The starting design is a 65-residue minibinder that lays its second and third helices against an ArnR1-like winged helix-turn-helix domain-containing protein from Metallosphaera.

Target sequence: MKSRRTSIEIVADILEVVSSGSGSKSSVMKNANLSEGLAGKYLDILRSKGLIDYVEGSYKLTEKGRQMLANFREIRKLELRLNELLNSTISQLS

Starting binder: MSKAEELLEAILAVAARRLREGASEEVEEEEERVFLSLLDYASEGEEDSFFLMLIMRVLMRAASQ

Binder Phe35, Leu39, Phe50, Met53 and Leu54 cover a largely hydrophobic surface that includes target Ile8, Met68, Phe72, Ile75 and Leu78. Around it, binder carboxylates pair with target Arg4, Lys41 and Lys49, and binder arginines with target Glu79. All structures, and all judgments of whether binding rises, falls or holds, come from computation rather than measurement.

## Mutant 1

What does Leu54Phe do in the binder's third helix?

It is computed to be favorable and is carried forward. The ring keeps leucine's partners, target Ile75 and Leu78, and may cover them more fully.

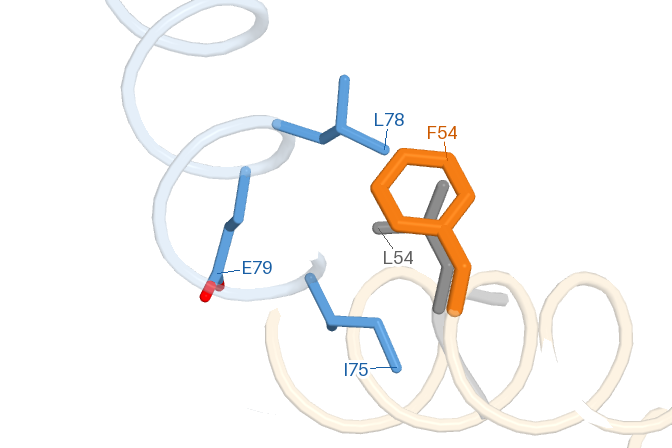
Leu54Phe beside target Ile75, Leu78 and Glu79, with the old side chain gray, the new one orange and target residues blue. Here and below, any dashes link polar atoms that lie close in one sampled model; the text counts only contacts that most of the models share.

## Mutant 2

How do Met53Trp, Phe54Met and Arg57Lys fare together?

The combination is computed to be strongly unfavorable. Trp53 adds target Ile8, but Met54 loses target Leu78, and Lys57 loses target Ile75 while keeping its salt bridge. Thinner packing along this helix may contribute.

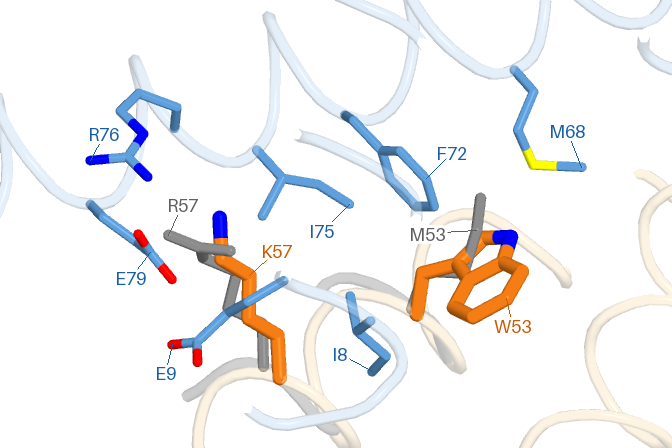
Met53Trp and Arg57Lys near target Ile8, Phe72, Ile75 and Glu79.

## Mutant 3

What happens when Glu32Gln removes a charge from the second helix?

The replacement is computed to be unfavorable. Glutamine hydrogen-bonds to target Lys41 and Tyr42 but cannot form glutamate's salt bridge with that lysine, suggesting that the charge matters.

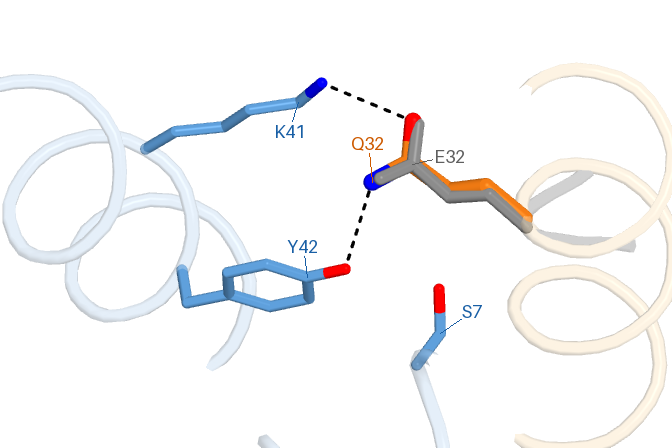
Glu32Gln beside target Ser7, Lys41 and Tyr42.

## Mutant 4

What follows from pairing Glu28Lys with Glu32Asp?

Predicted binding is about unchanged, and neither is kept. Lys28 loses the salt bridge to target Arg4, while Asp32 leaves target Lys41 and Tyr42. Binder Asp32 and Glu25 now pair with that arginine, perhaps compensating.

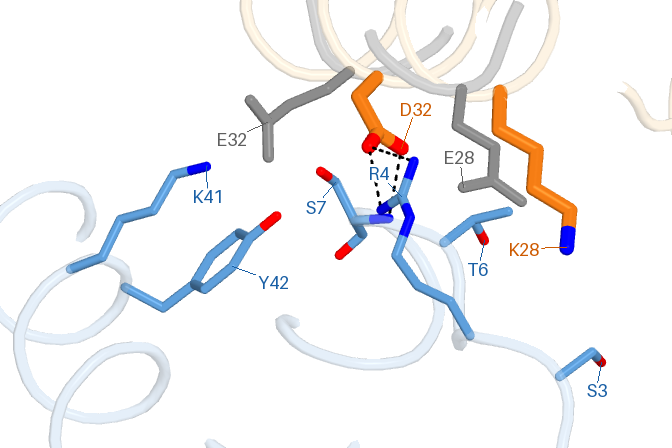
Glu28Lys and Glu32Asp near target Arg4, Ser7, Lys41 and Tyr42.

## Mutant 5

How does Asp40Trp affect the interface?

Its computed effect is strongly unfavorable. Tryptophan still rests against target Lys49, but the salt bridge is gone, and aromatic bulk seems a poor substitute.

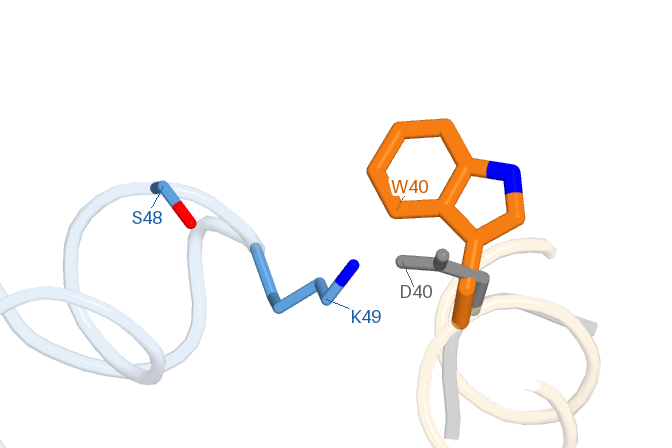
Asp40Trp beside target Ser48 and Lys49.

## Mutant 6

What about Asp40Ser, Met53Glu and Phe54Tyr?

Together they are computed to be strongly unfavorable, with no reliable bound arrangement. Possible causes are losing the charge opposite target Lys49 and putting a carboxylate where methionine met the hydrophobic target Met68, Phe72 and Ile75.

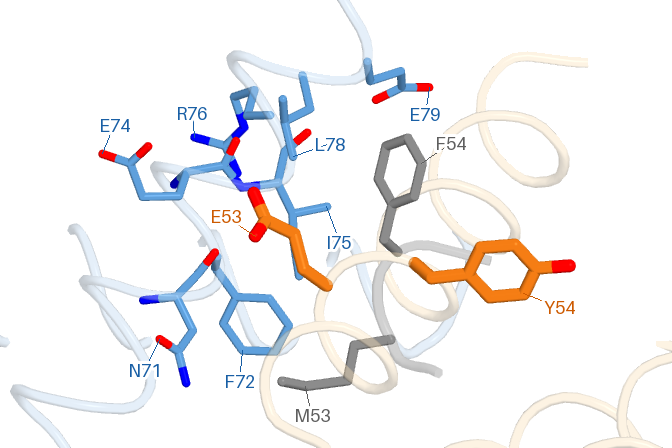
Met53Glu and Phe54Tyr, overlaid on the earlier design's pose, near target Phe72, Ile75 and Leu78.

## Mutant 7

What do Phe50Trp and Arg61Tyr do along the third helix?

This pair is computed to be highly unfavorable. Phe50 touched target Asn71, Glu74, Ile75 and Leu78, whereas tryptophan keeps only the last. Tyr61 gives up salt bridges to target Glu9 and Glu79 and finds no lasting partner. Either loss could matter.

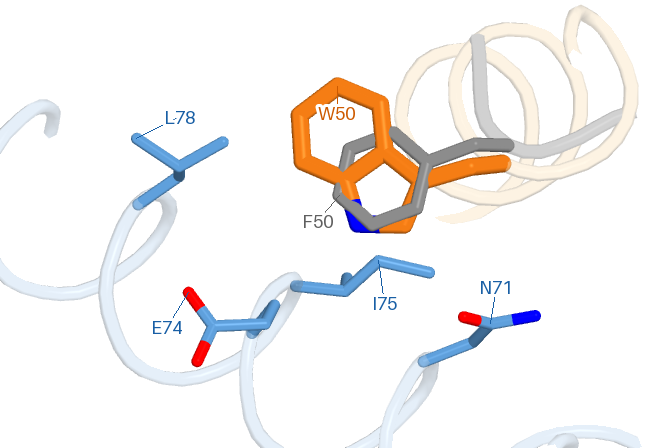
Phe50Trp beside target Asn71, Glu74, Ile75 and Leu78.

## Mutant 8

How does the binder respond to Glu32Trp, Phe50Ile and Phe54Trp?

The computed result is strongly unfavorable. Trp32 trades polar bonds with target Lys41 and Tyr42 for packing, and neither Ile50 nor Trp54 reaches target Leu78, so both helices lose interactions.

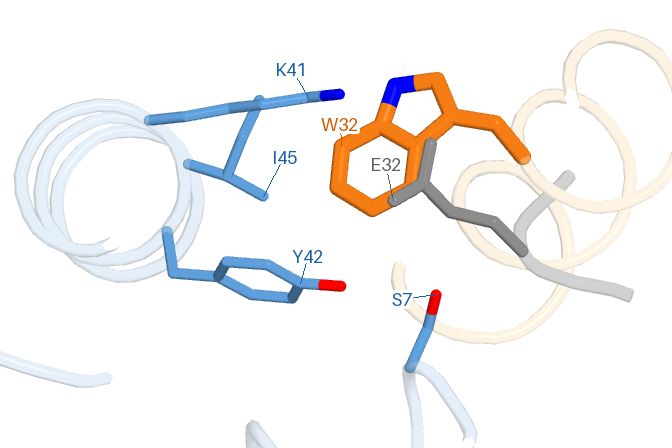
Glu32Trp near target Ser7, Lys41, Tyr42 and Ile45.

## Mutant 9

What does adding a hydroxyl through Phe35Tyr do?

It is computed to be unfavorable. The ring stays against target Ser7, Ile8 and Val11 but leaves Phe72, and binder Glu31 loses its hydrogen bonds to target Ser7. The hydroxyl may crowd this mostly nonpolar site.

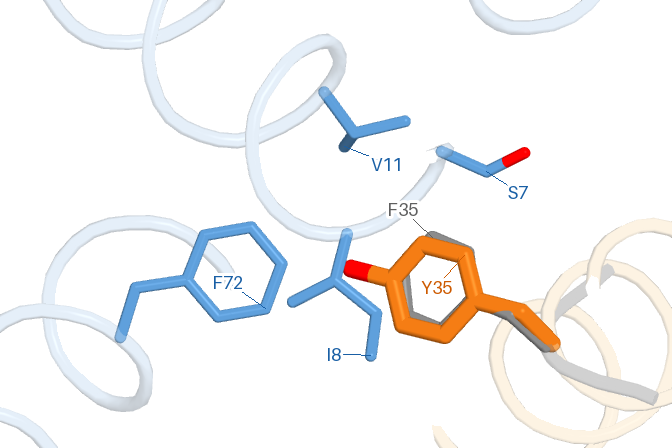
Phe35Tyr among target Ser7, Ile8, Val11 and Phe72.

## Mutant 10

What happens when Leu36Phe and Met56Phe add a ring to each contacting helix?

The pair is computed to be favorable and joins Phe54 in the best design so far. Phe36 retains target Ile45 and Lys49 and adds Tyr42, while Phe56 keeps methionine's contact with target Ile8. Broader hydrophobic coverage may help, though neither replacement can be credited alone.

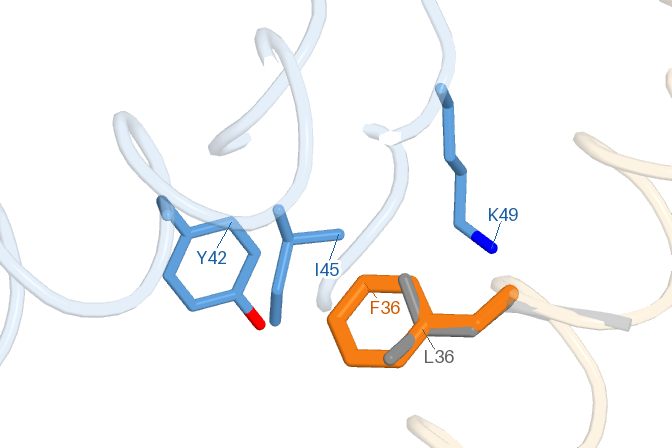
Leu36Phe beside target Tyr42, Ile45 and Lys49.

## Mutant 11

How does the larger ring of Phe35Trp fare?

It is computed to be strongly unfavorable. Tryptophan keeps phenylalanine's contacts and hydrogen-bonds to the backbone of target Ser7, but binder Glu31 loses its own bonds to that serine. The extra bulk may displace this neighbor.

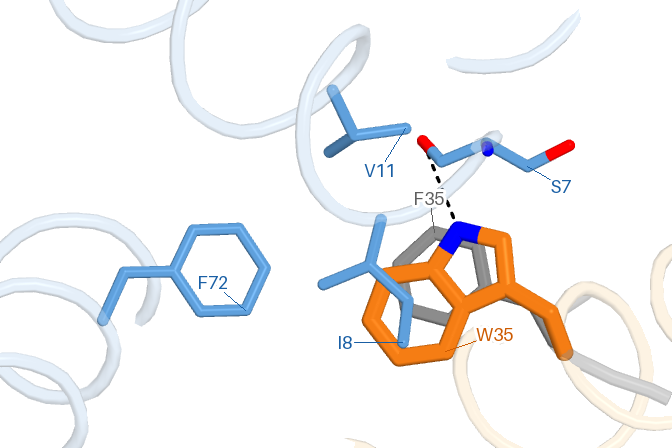
Phe35Trp among target Ser7, Ile8, Val11 and Phe72.

## Mutant 12

What comes of Ser24Glu in a loop, with Glu25Ala and Phe35Leu in the second helix?

The set is computed to be favorable, and all three are carried forward. Positions 24 and 25 have no persistent target contact before or after. Leu35 keeps target Ser7 and Ile8 but releases Val11 and Phe72, while binder Arg61 gains hydrogen bonds to target Ser3 and the Arg4 backbone. The smaller leucine may let the binder settle better, but its effect is not isolated.

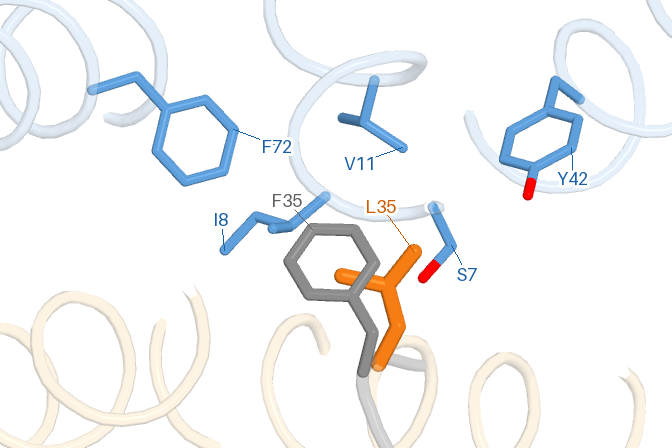
Phe35Leu near target Ser7, Ile8, Val11 and Phe72.

## Mutant 13

What is the effect of Glu31Tyr with Phe54Thr?

It is computed to be strongly unfavorable, and the binder cannot be placed reliably. Removing the carboxylate that bonded to target Ser7 could be responsible, as could shrinking the side chain that covered target Ile75 and Leu78.

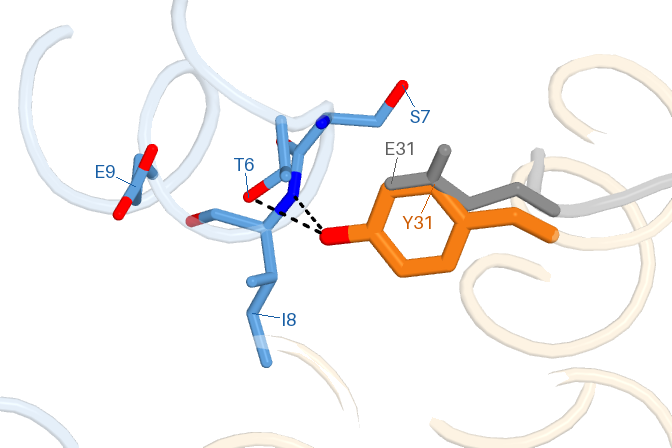
Glu31Tyr beside target Thr6, Ser7, Ile8 and Glu9.

## Mutant 14

How do Glu31Ala, Phe50Trp and Arg61Tyr combine?

Their computed effect is highly unfavorable, with no dependable pose to explain it. Alanine cannot make glutamate's hydrogen bonds to target Ser7, and the other two replacements already fared poorly as a pair.

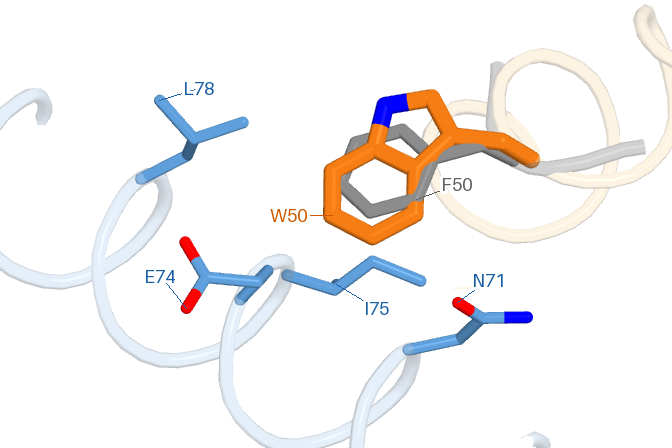
Phe50Trp near target Asn71, Glu74, Ile75 and Leu78.

## Mutant 15

What do Asp40Tyr and Ala42Tyr do late in the second helix?

They are computed to be strongly unfavorable. Binder Tyr42 keeps target Met68, adds Leu51 and hydrogen-bonds to the target backbone, but Tyr40 only grazes target Lys49. The lost salt bridge may outweigh those gains, consistent with Asp40Trp.

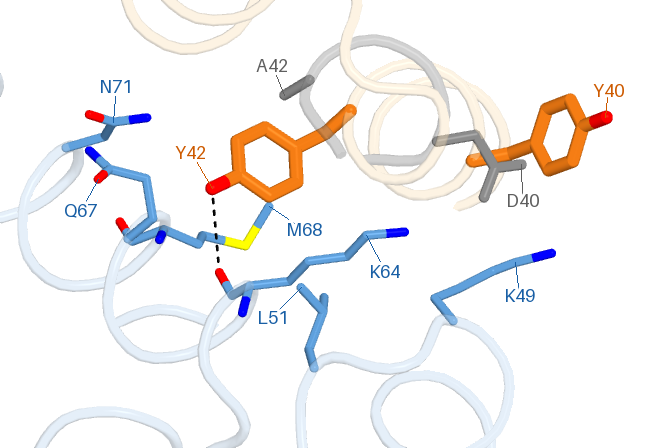
Asp40Tyr and Ala42Tyr near target Lys49, Leu51, Lys64 and Met68.

## Mutant 16

How does Glu28Asp fare alongside Phe50Glu?

The mutant is computed to be unfavorable. The shorter Asp28 no longer pairs with target Arg4. Glu50 packs only against target Ile75 and lies near target Glu74, where like charges probably repel.

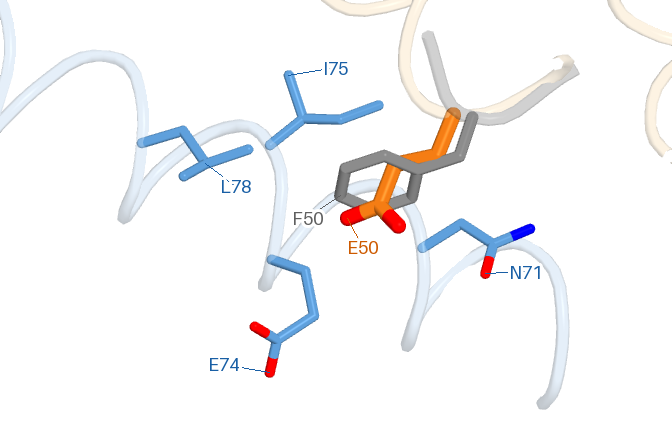
Phe50Glu beside target Asn71, Glu74, Ile75 and Leu78.

## Mutant 17

What results from Phe36Tyr and Phe50Trp?

The computed outcome is strongly unfavorable. Tyr36 adds a hydrogen bond to target Lys49, but Trp50 loses target Glu74, and binder Glu32, Leu39 and Arg57 each lose an interaction. The larger side chains may disturb the surrounding fit.

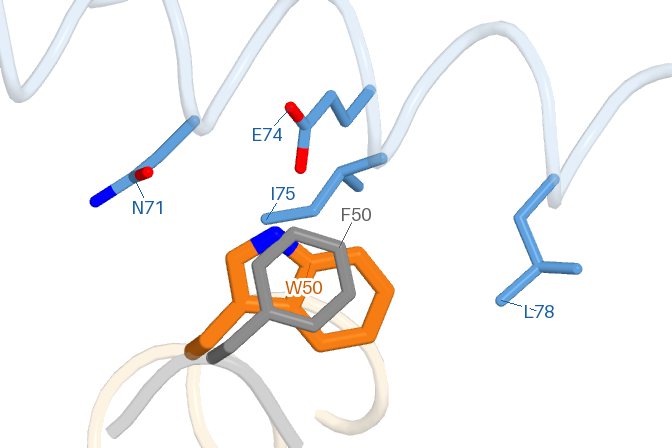
Phe50Trp with target Asn71, Glu74, Ile75 and Leu78.

## Mutant 18

What does Arg61Gln do near the binder's C terminus?

It is computed to be unfavorable. Glutamine hydrogen-bonds to target Lys2 and Glu9, which apparently does not make up for arginine's salt bridge to target Glu9 and its bonds to target Ser3 and Arg4.

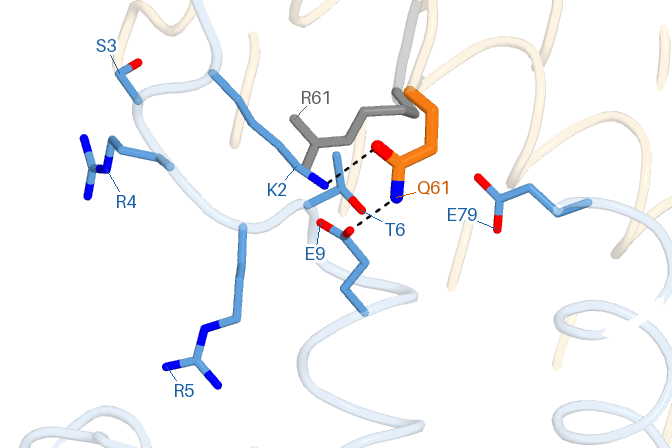
Arg61Gln near target Lys2, Ser3, Arg4 and Glu9.

## Mutant 19

What happens with Ser49Gly, Met53Leu and Phe54Leu?

The set is computed to be roughly neutral and is not kept. Position 49 has no regular partner either way. Leu53 keeps target Phe72 and trades Met68 and Ile75 for Ile8, while Leu54 still covers target Ile75 and Leu78. Staying hydrophobic may be what makes these changes tolerable.

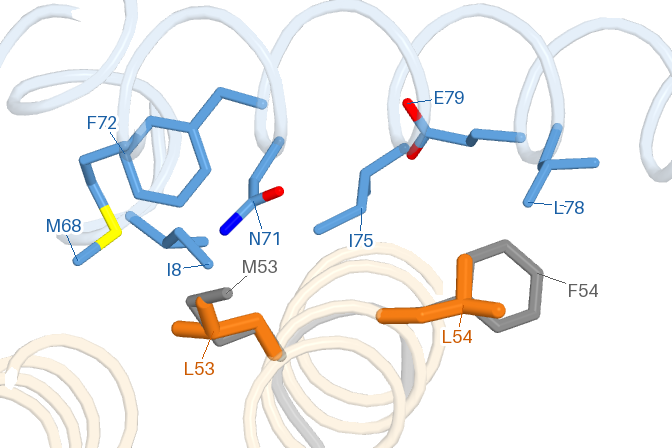
Met53Leu and Phe54Leu near target Ile8, Met68, Phe72, Ile75 and Leu78.

## The design and its target

The best design overall is mutant 12, predicted to bind far better than the start. It carries Ser24Glu, Glu25Ala, Phe35Leu, Leu36Phe, Leu54Phe and Met56Phe.

Final binder: MSKAEELLEAILAVAARRLREGAEAEVEEEEERVLFSLLDYASEGEEDSFFLMFIFRVLMRAASQ

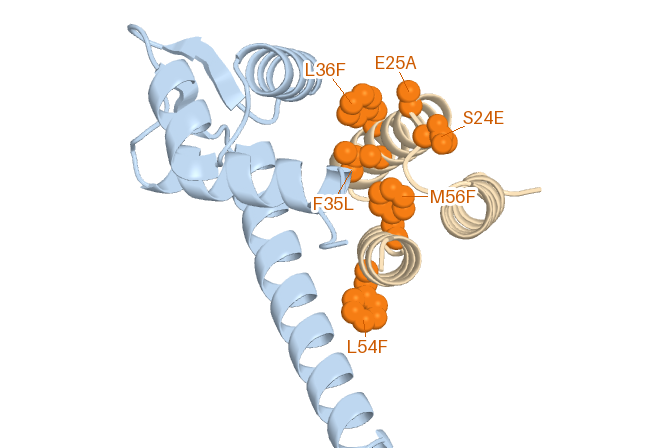
The final complex, with the target pale blue, the binder pale orange and side chains that differ from the start as orange spheres.

The predictions favor a hydrophobic center with carefully sized side chains. Binder Phe50, Met53 and Phe54 cover the target helix running through Met68, Ile75 and Leu78, although leucines at 53 and 54 are tolerated in one combination. Binder Leu35 and Phe56 meet target Ile8, and binder Phe36 meets target Ile45.

Around that center, they favor specific polar partners: binder Glu31 for target Ser7, an acid at 32 for target Lys41 or Arg4, binder Asp40 for target Lys49, and arginines at 57 and 61 for target Glu79 and Glu9. They disfavor removing the charge at 32, 40 or 61 and placing anything larger than phenylalanine at 35. Tryptophan at 50 and glutamate at 50 or 53 also look best avoided, though these appear only alongside other replacements.